The target is a bacterial enzyme of the catechol 2,3-dioxygenase-like lactoylglutathione lyase family.

Target sequence: MITNTLQMTLLVEDQEEAKKFYTEKLGFDVVADQSFGAQWRYITVAPQQNNTTVIELVKAETPEQKALIGKQSGGQVLFMFHTDNIMEDYDVLHSRGVQFHSEPQSVPGGKGAGFKDLYGNDLDMFQPD

Starting minibinder sequence: NNNEPLTFRGVAVAFGMLSQEVRLAEDPAVLRRKLDEFDEMVSIVNNSPFAEGNAEDFVAGLDDVGPEMRAEIEAKIAALEAQQ

Co-folded model of the target and the binder:
Amino acid sequence: MITNTLQMTLLVEDQEEAKKFYTEKLGFDVVADQSFGAQWRYITVAPQQNNTTVIELVKAETPEQKALIGKQSGGQVLFMFHTDNIMEDYDVLHSRGVQFHSEPQSVPGGKGAGFKDLYGNDLDMFQPD
Amino acid sequence: NNNEPLTFRGVAVAFGMLSQEVRLAEDPAVLRRKLDEFDEMVSIVNNSPFAEGNAEDFVAGLDDVGPEMRAEIEAKIAALEAQQ
């Protein structure tokens, strides 16, 4: 039985630069960070260390992969994150220079706020009622 | 019994998952089973073909990652048992 999503992929230009953004700007944790020789690095991040689903920061190698950096979702939200205090998280992230589309807005079922990662991918956070 | 070659990503994911499990574990018995799993994974990687060319650099990376991960697991077991 399929039970959980194990990991999701973010295509990146530079794994270290993306690691810094997700950890230092978004406050995520590094879950795994291991290098296999000089050329291959496995690195995953998540909102919290104990999350069962992680995001792997995958270095784009092919021209097709590089063209998708910042555009993986075709203009849709790439990842949506739960927050227990959207107003506080907005203030913290905005003060760190994270680009938001707007202040948190009321929507059916809660409050949401859209923002961009370092490559311009659209991300959301949502506080349910 | 799978005869398919290994992939760099498949191996990296397996070690990454094991690393996360070790970091979260609080029971020395669980960690000892993870140490056995680690040793088996290293053996499989050293004795299996890879789908990618130039696997030599990737496999040689285990000479660095392997001993460090093993020592980390052993140190955590020792620390937890000292607290009992």

However plausible they look, the structures and binding effects here are all predicted, not measured.

## Step 1: V65L

We begin in the binder's third helix with V65L, where Val65 only grazes the target's Ser35. With this substitution, predicted affinity is essentially preserved. Leucine reaches the target's Gln34 and Phe36, and binder Arg23 gains a hydrogen bond to the backbone of target Gln49. These contacts bring no clear benefit, so the starting design remains our template, the best design so far.

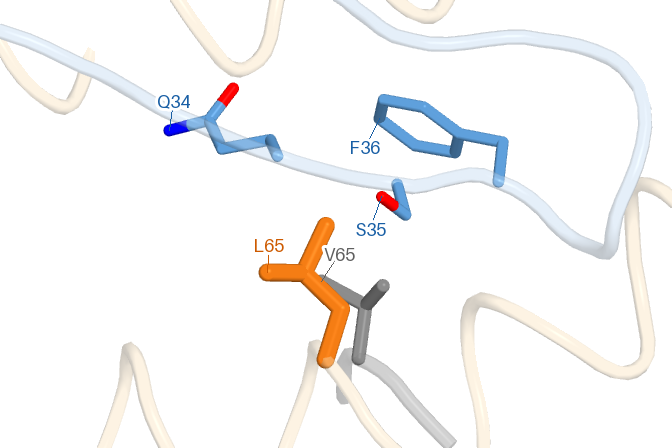
V65L, with the old side chain in gray, the new one in orange, and target Gln34, Ser35 and Phe36 in blue. Only one of the repeated predictions is pictured each time, with dashes for its possible hydrogen bonds; the text goes by what most predictions agree on, which may be fewer bonds.

## Step 2: G61Q

One turn earlier, G61Q adds a side chain where glycine skims the target's Phe36 and Gly37. In terms of predicted binding, this is a step backward from the template. Gln61 cannot be placed reliably, so we can only suspect that it lacks room.

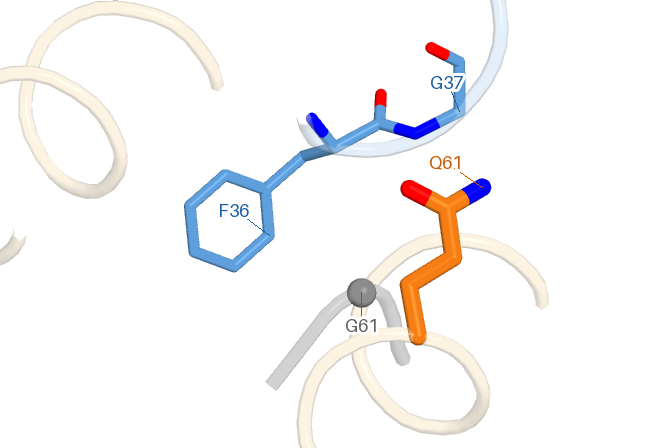
G61Q beside target Phe36 and Gly37.

## Step 3: R23T

Now to helix 1, where Arg23 hydrogen-bonds to the backbone of target Val31 and rests against target Gln49. For R23T, the prediction is better binding, and this becomes the template. Threonine keeps the Gln49 contact but gives up the hydrogen bond. Perhaps that bond does not repay the cost of holding a long, flexible arginine still.

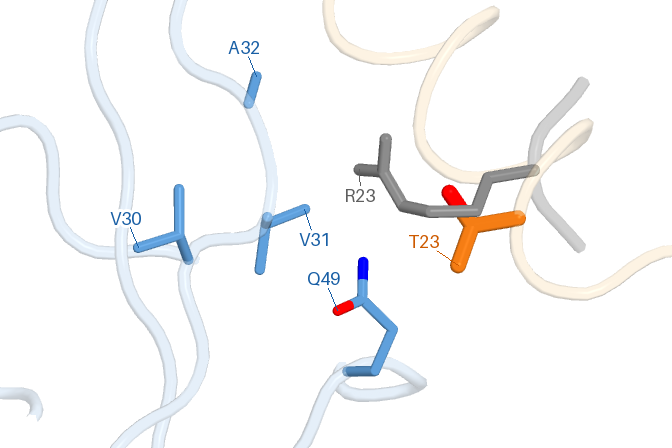
R23T with target Val30, Val31, Ala32 and Gln49.

## Step 4: V65L with Thr23

We return to V65L, now with Thr23 in place and Val65 still just brushing target Ser35. This time predicted affinity climbs, and Leu65 joins the template. It again meets the target's Gln34 and Phe36, while binder Leu62 settles against Phe36 and binder Arg9 against target Glu56. Fuller burial of Phe36 may help, though the contacts leave unclear why the gain appears only with Thr23.

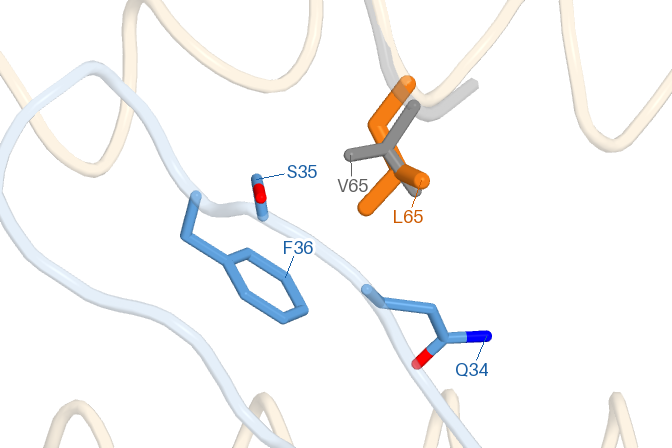
V65L near target Gln34, Ser35 and Phe36.

## Step 5: F58M

Also in helix 3, Phe58 lies against two target rings, Phe36 and Trp40. In terms of computed binding, F58M is a large step backward. Methionine holds on to Phe36 alone. Elsewhere, binder Phe15 loses its packing with Phe36, binder Arg9 its packing with target Glu56, and binder Asp57 its hydrogen bond to the backbone of target Ala38. The rigid ring probably braces much of the interface.

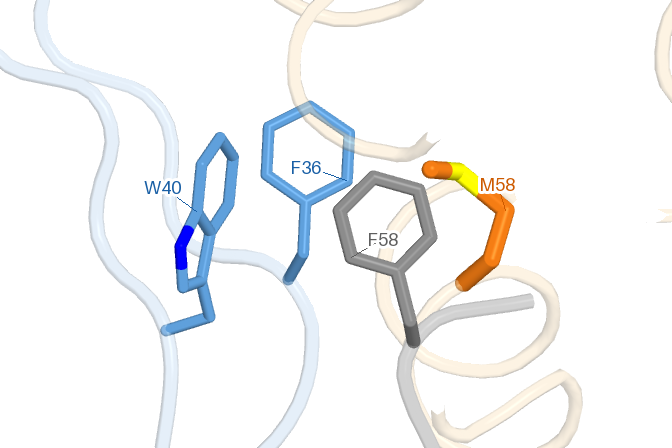
F58M with target Phe36 and Trp40.

## Step 6: S19A

Ser19, in helix 1, makes only glancing contact with the target's Val31 and Gln34. The computed call on S19A is no real difference, so serine stays. Alanine still grazes Gln34, and the backbones of binder Phe15 and Gly16 gain hydrogen bonds to that residue. The serine hydroxyl appears dispensable.

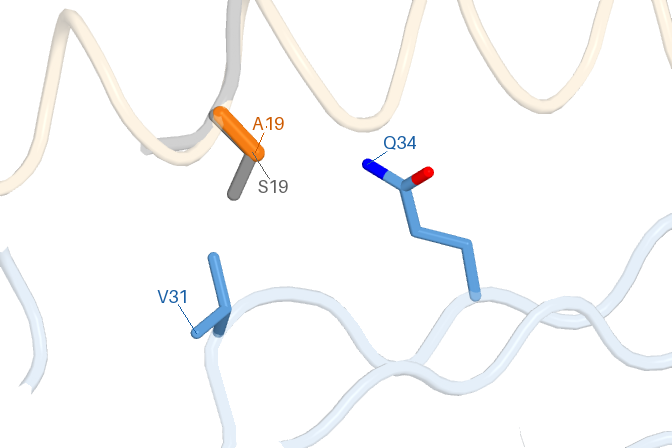
S19A near target Val31 and Gln34.

## Step 7: F38L

Over in helix 2, Phe38 has no lasting contact with the target. Where F38L is made, modelled affinity rises, and we carry it into the template. Leucine has no lasting contact either, but the backbone of binder Gly16 gains a hydrogen bond to target Gln34. That bond also appears with S19A, to no benefit, so it is a doubtful explanation. The effect may come from how the binder's own helices fit together.

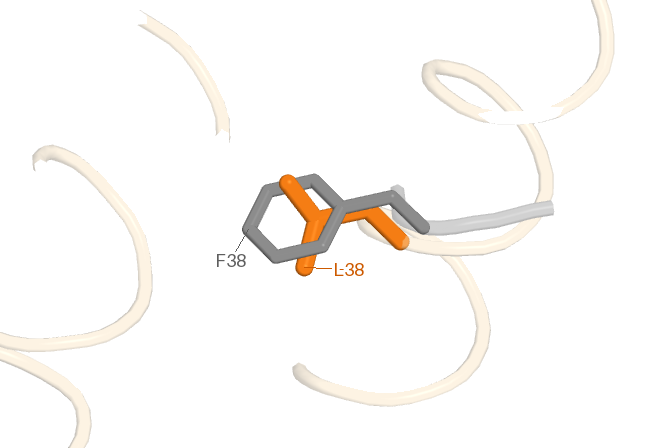
F38L, with no target residue near enough to be drawn.

## Step 8: V13S

Back in helix 1, V13S replaces a valine that sits against the target's Tyr42. For predicted binding, this is a major setback from the template. Serine barely reaches target Gln7 and Tyr42, and binder Arg9 shifts its packing from target Glu56 to Val58. A small, polar side chain is probably poor cover for the tyrosine ring.

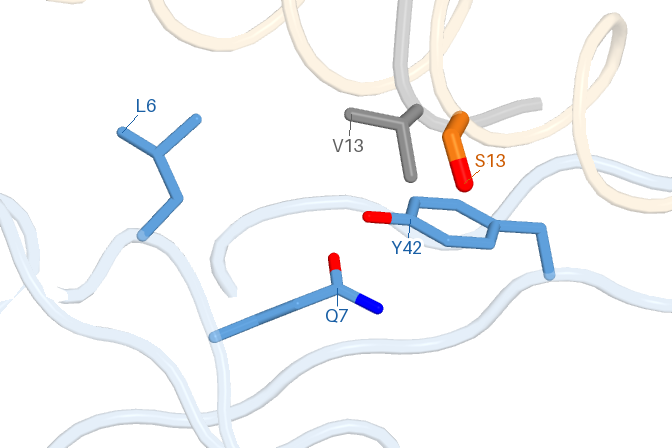
V13S with target Leu6, Gln7 and Tyr42.

## Step 9: Q20T

Gln20, two turns along, touches target Val31 and hydrogen-bonds to the backbone of a target loop at Gln49 and Asn51. For Q20T, the prediction is weaker binding. Threonine keeps the Val31 contact but makes neither bond, presumably because it is too short.

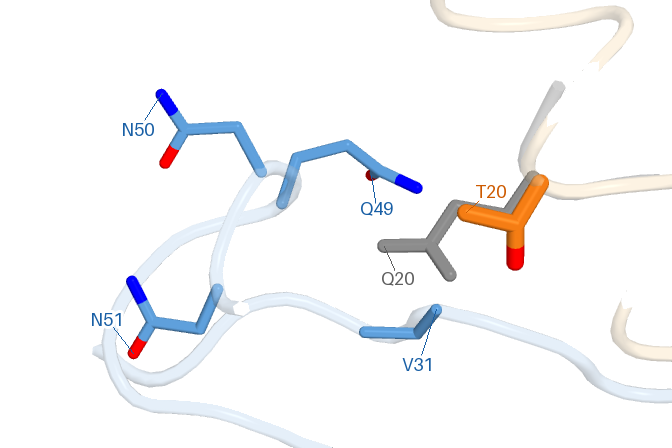
Q20T with target Val31, Gln49, Asn50 and Asn51.

## Step 10: M69T

Met69, in helix 3, just brushes the target's Gln34. With M69T, expected affinity holds about steady, and the template is unchanged. Threonine makes the same faint contact, which suggests that this position contributes little.

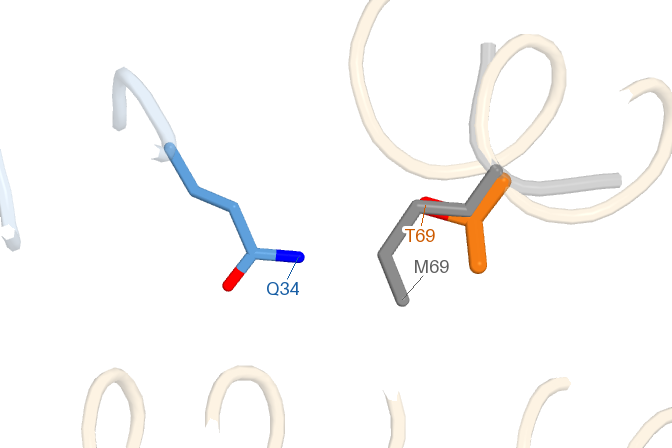
M69T beside target Gln34.

## Step 11: F15A

F15A removes a ring in helix 1 that leans on the target's Phe36. In terms of modelled binding, it falls far behind the template. Alanine only skims target Gln34 and Phe36. A methyl group likely cannot replace the broad nonpolar surface that two rings bury between them.

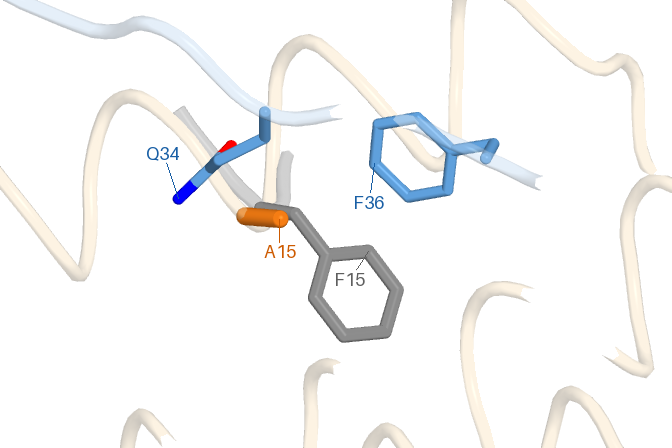
F15A with target Gln34 and Phe36.

## Step 12: M17S

In the same helix, Met17 rests on Leu6 in a target loop. The predicted verdict on M17S is about the same binding, and methionine stays. Serine has no stable target contact, so the Leu6 interaction seems to be worth little. Notice that seeing a hydrophobic contact does not tell us how much it matters.

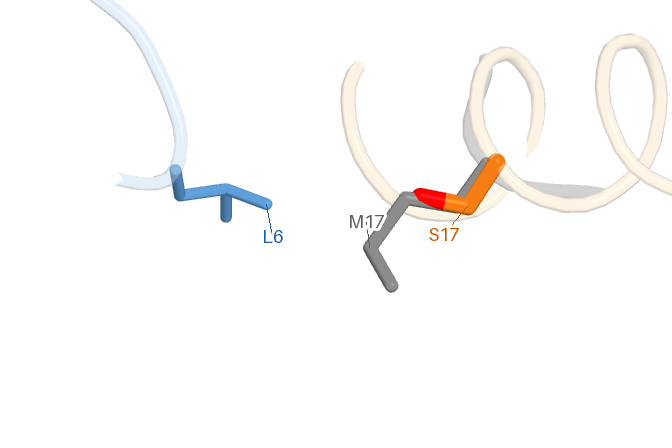
M17S beside target Leu6.

## Step 13: R9K

Arg9, early in helix 1, lies along the target's Trp40 and Glu56 and forms a salt bridge with the glutamate. Where R9K is made, computed affinity is roughly preserved, and the template keeps arginine. Lysine retains the salt bridge and the Trp40 contact, while binder Leu24 picks up target Gln49. Either long, positively charged side chain seems to serve.

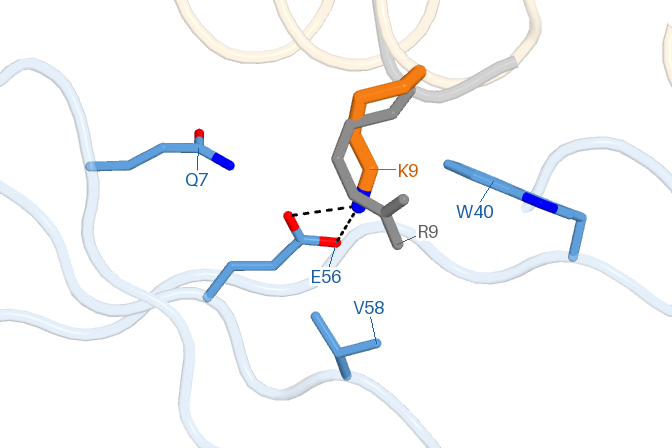
R9K with target Gln7, Trp40, Glu56 and Val58.

## Step 14: T23S

T23S takes a methyl group from the helix 1 threonine that sits against target Gln49. For predicted binding, this is neither a gain nor a loss, so Thr23 remains. Serine hydrogen-bonds to Gln49 instead, plausibly trading one modest interaction for another.

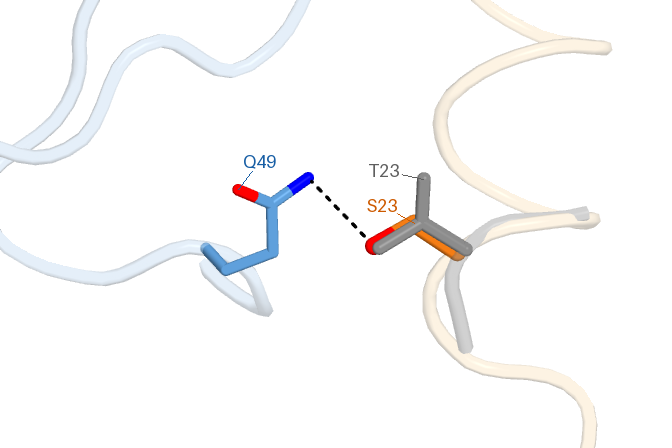
T23S beside target Gln49.

## Step 15: L65Y

In helix 3, Leu65 nestles against the target's Gln34 and Phe36. The computed call on L65Y is worse. Tyrosine contacts Gln34 but not Phe36, and the backbone of binder Gly16 loses its hydrogen bond to Gln34. The larger, stiffer ring may fit poorly and nudge that glutamine aside.

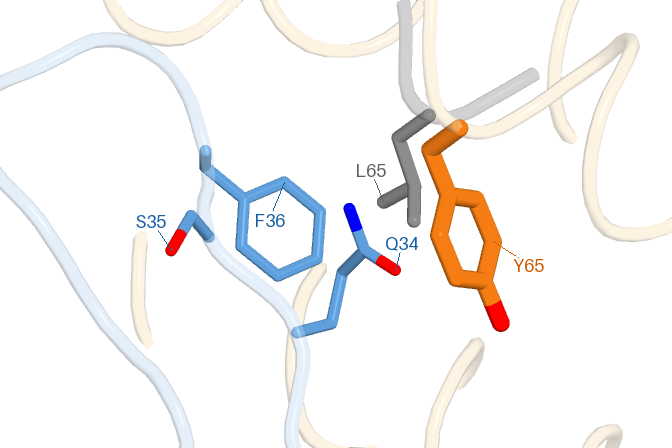
L65Y with target Gln34, Ser35 and Phe36.

## Step 16: Q20Y

We revisit Gln20 in helix 1, with its contact to target Val31 and its bonds to the target backbone at Gln49 and Asn51. Where Q20Y is made, predicted affinity slips. Tyrosine lies against target Val31 and Asn50 and bonds to the Asn50 backbone. Apparently this does not make up for the two bonds of the glutamine.

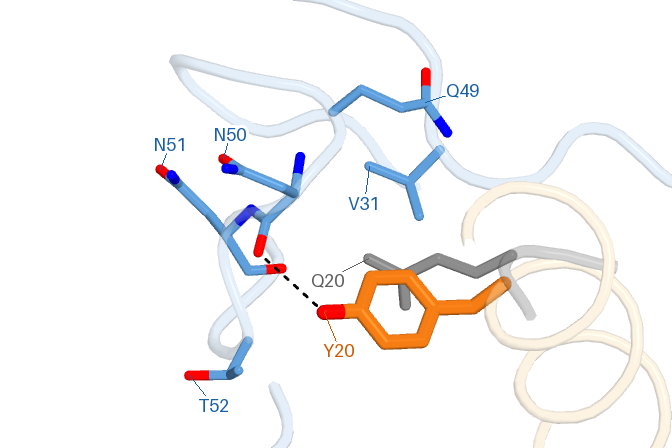
Q20Y with target Val31, Gln49, Asn50, Asn51 and Thr52.

## Step 17: R9Y

R9Y replaces the helix 1 arginine that touches target Trp40 and pairs with target Glu56. In terms of expected binding, it is a step backward from the template. Tyrosine keeps the Trp40 contact and hydrogen-bonds to target Gln7 and Glu56, but forms no salt bridge. Since lysine is tolerated here, the missing charge is the likely cause.

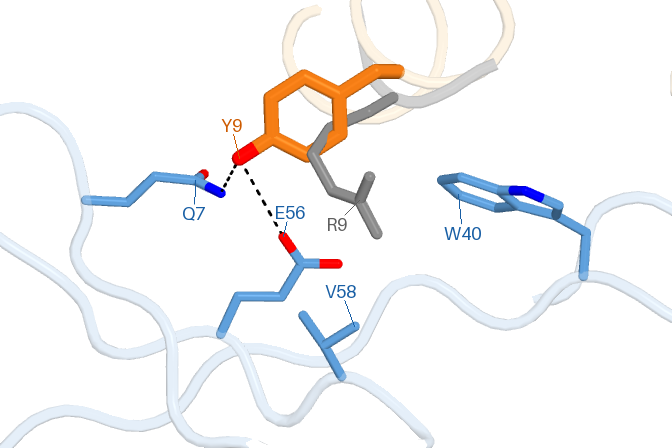
R9Y with target Gln7, Trp40, Glu56 and Val58.

## What the predictions favor

The best design in this series carries R23T, F38L and V65L, and is predicted to bind far better than the start.

Its sequence: NNNEPLTFRGVAVAFGMLSQEVTLAEDPAVLRRKLDELDEMVSIVNNSPFAEGNAEDFVAGLDDLGPEMRAEIEAKIAALEAQQ

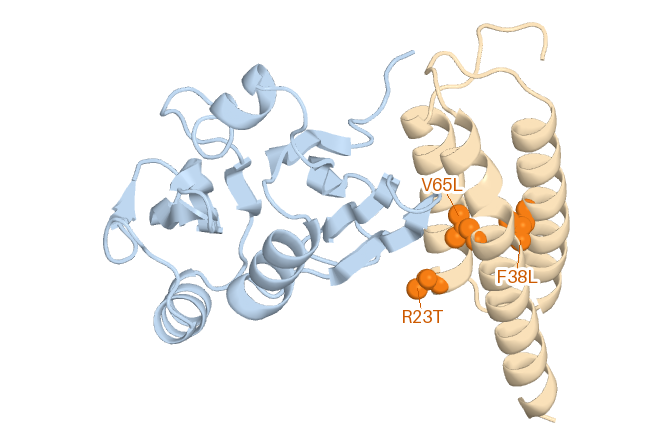
The whole final complex, with the target pale blue, the binder pale orange, and the side chains that differ from the start as orange spheres.

So what does this target want? Above all, the predictions favor nonpolar cover for its Phe36, Trp40 and Tyr42. On the binder, that means aromatic rings at 15 and 58 and a hydrophobic side chain such as valine at 13. Around that core, they favor a positive charge at 9 for target Glu56 and glutamine at 20 for the backbone of the target loop. They also prefer threonine or serine at 23, leucine at 65 alongside Thr23, and leucine at 38, away from the interface.

Binder positions 17, 19 and 69 each tolerate the smaller residue tried. The predictions argue against glutamine in place of Gly61, threonine at 20, and tyrosine at 9, 20 or 65, and most strongly against giving up nonpolar contact at 13, 15 or 58.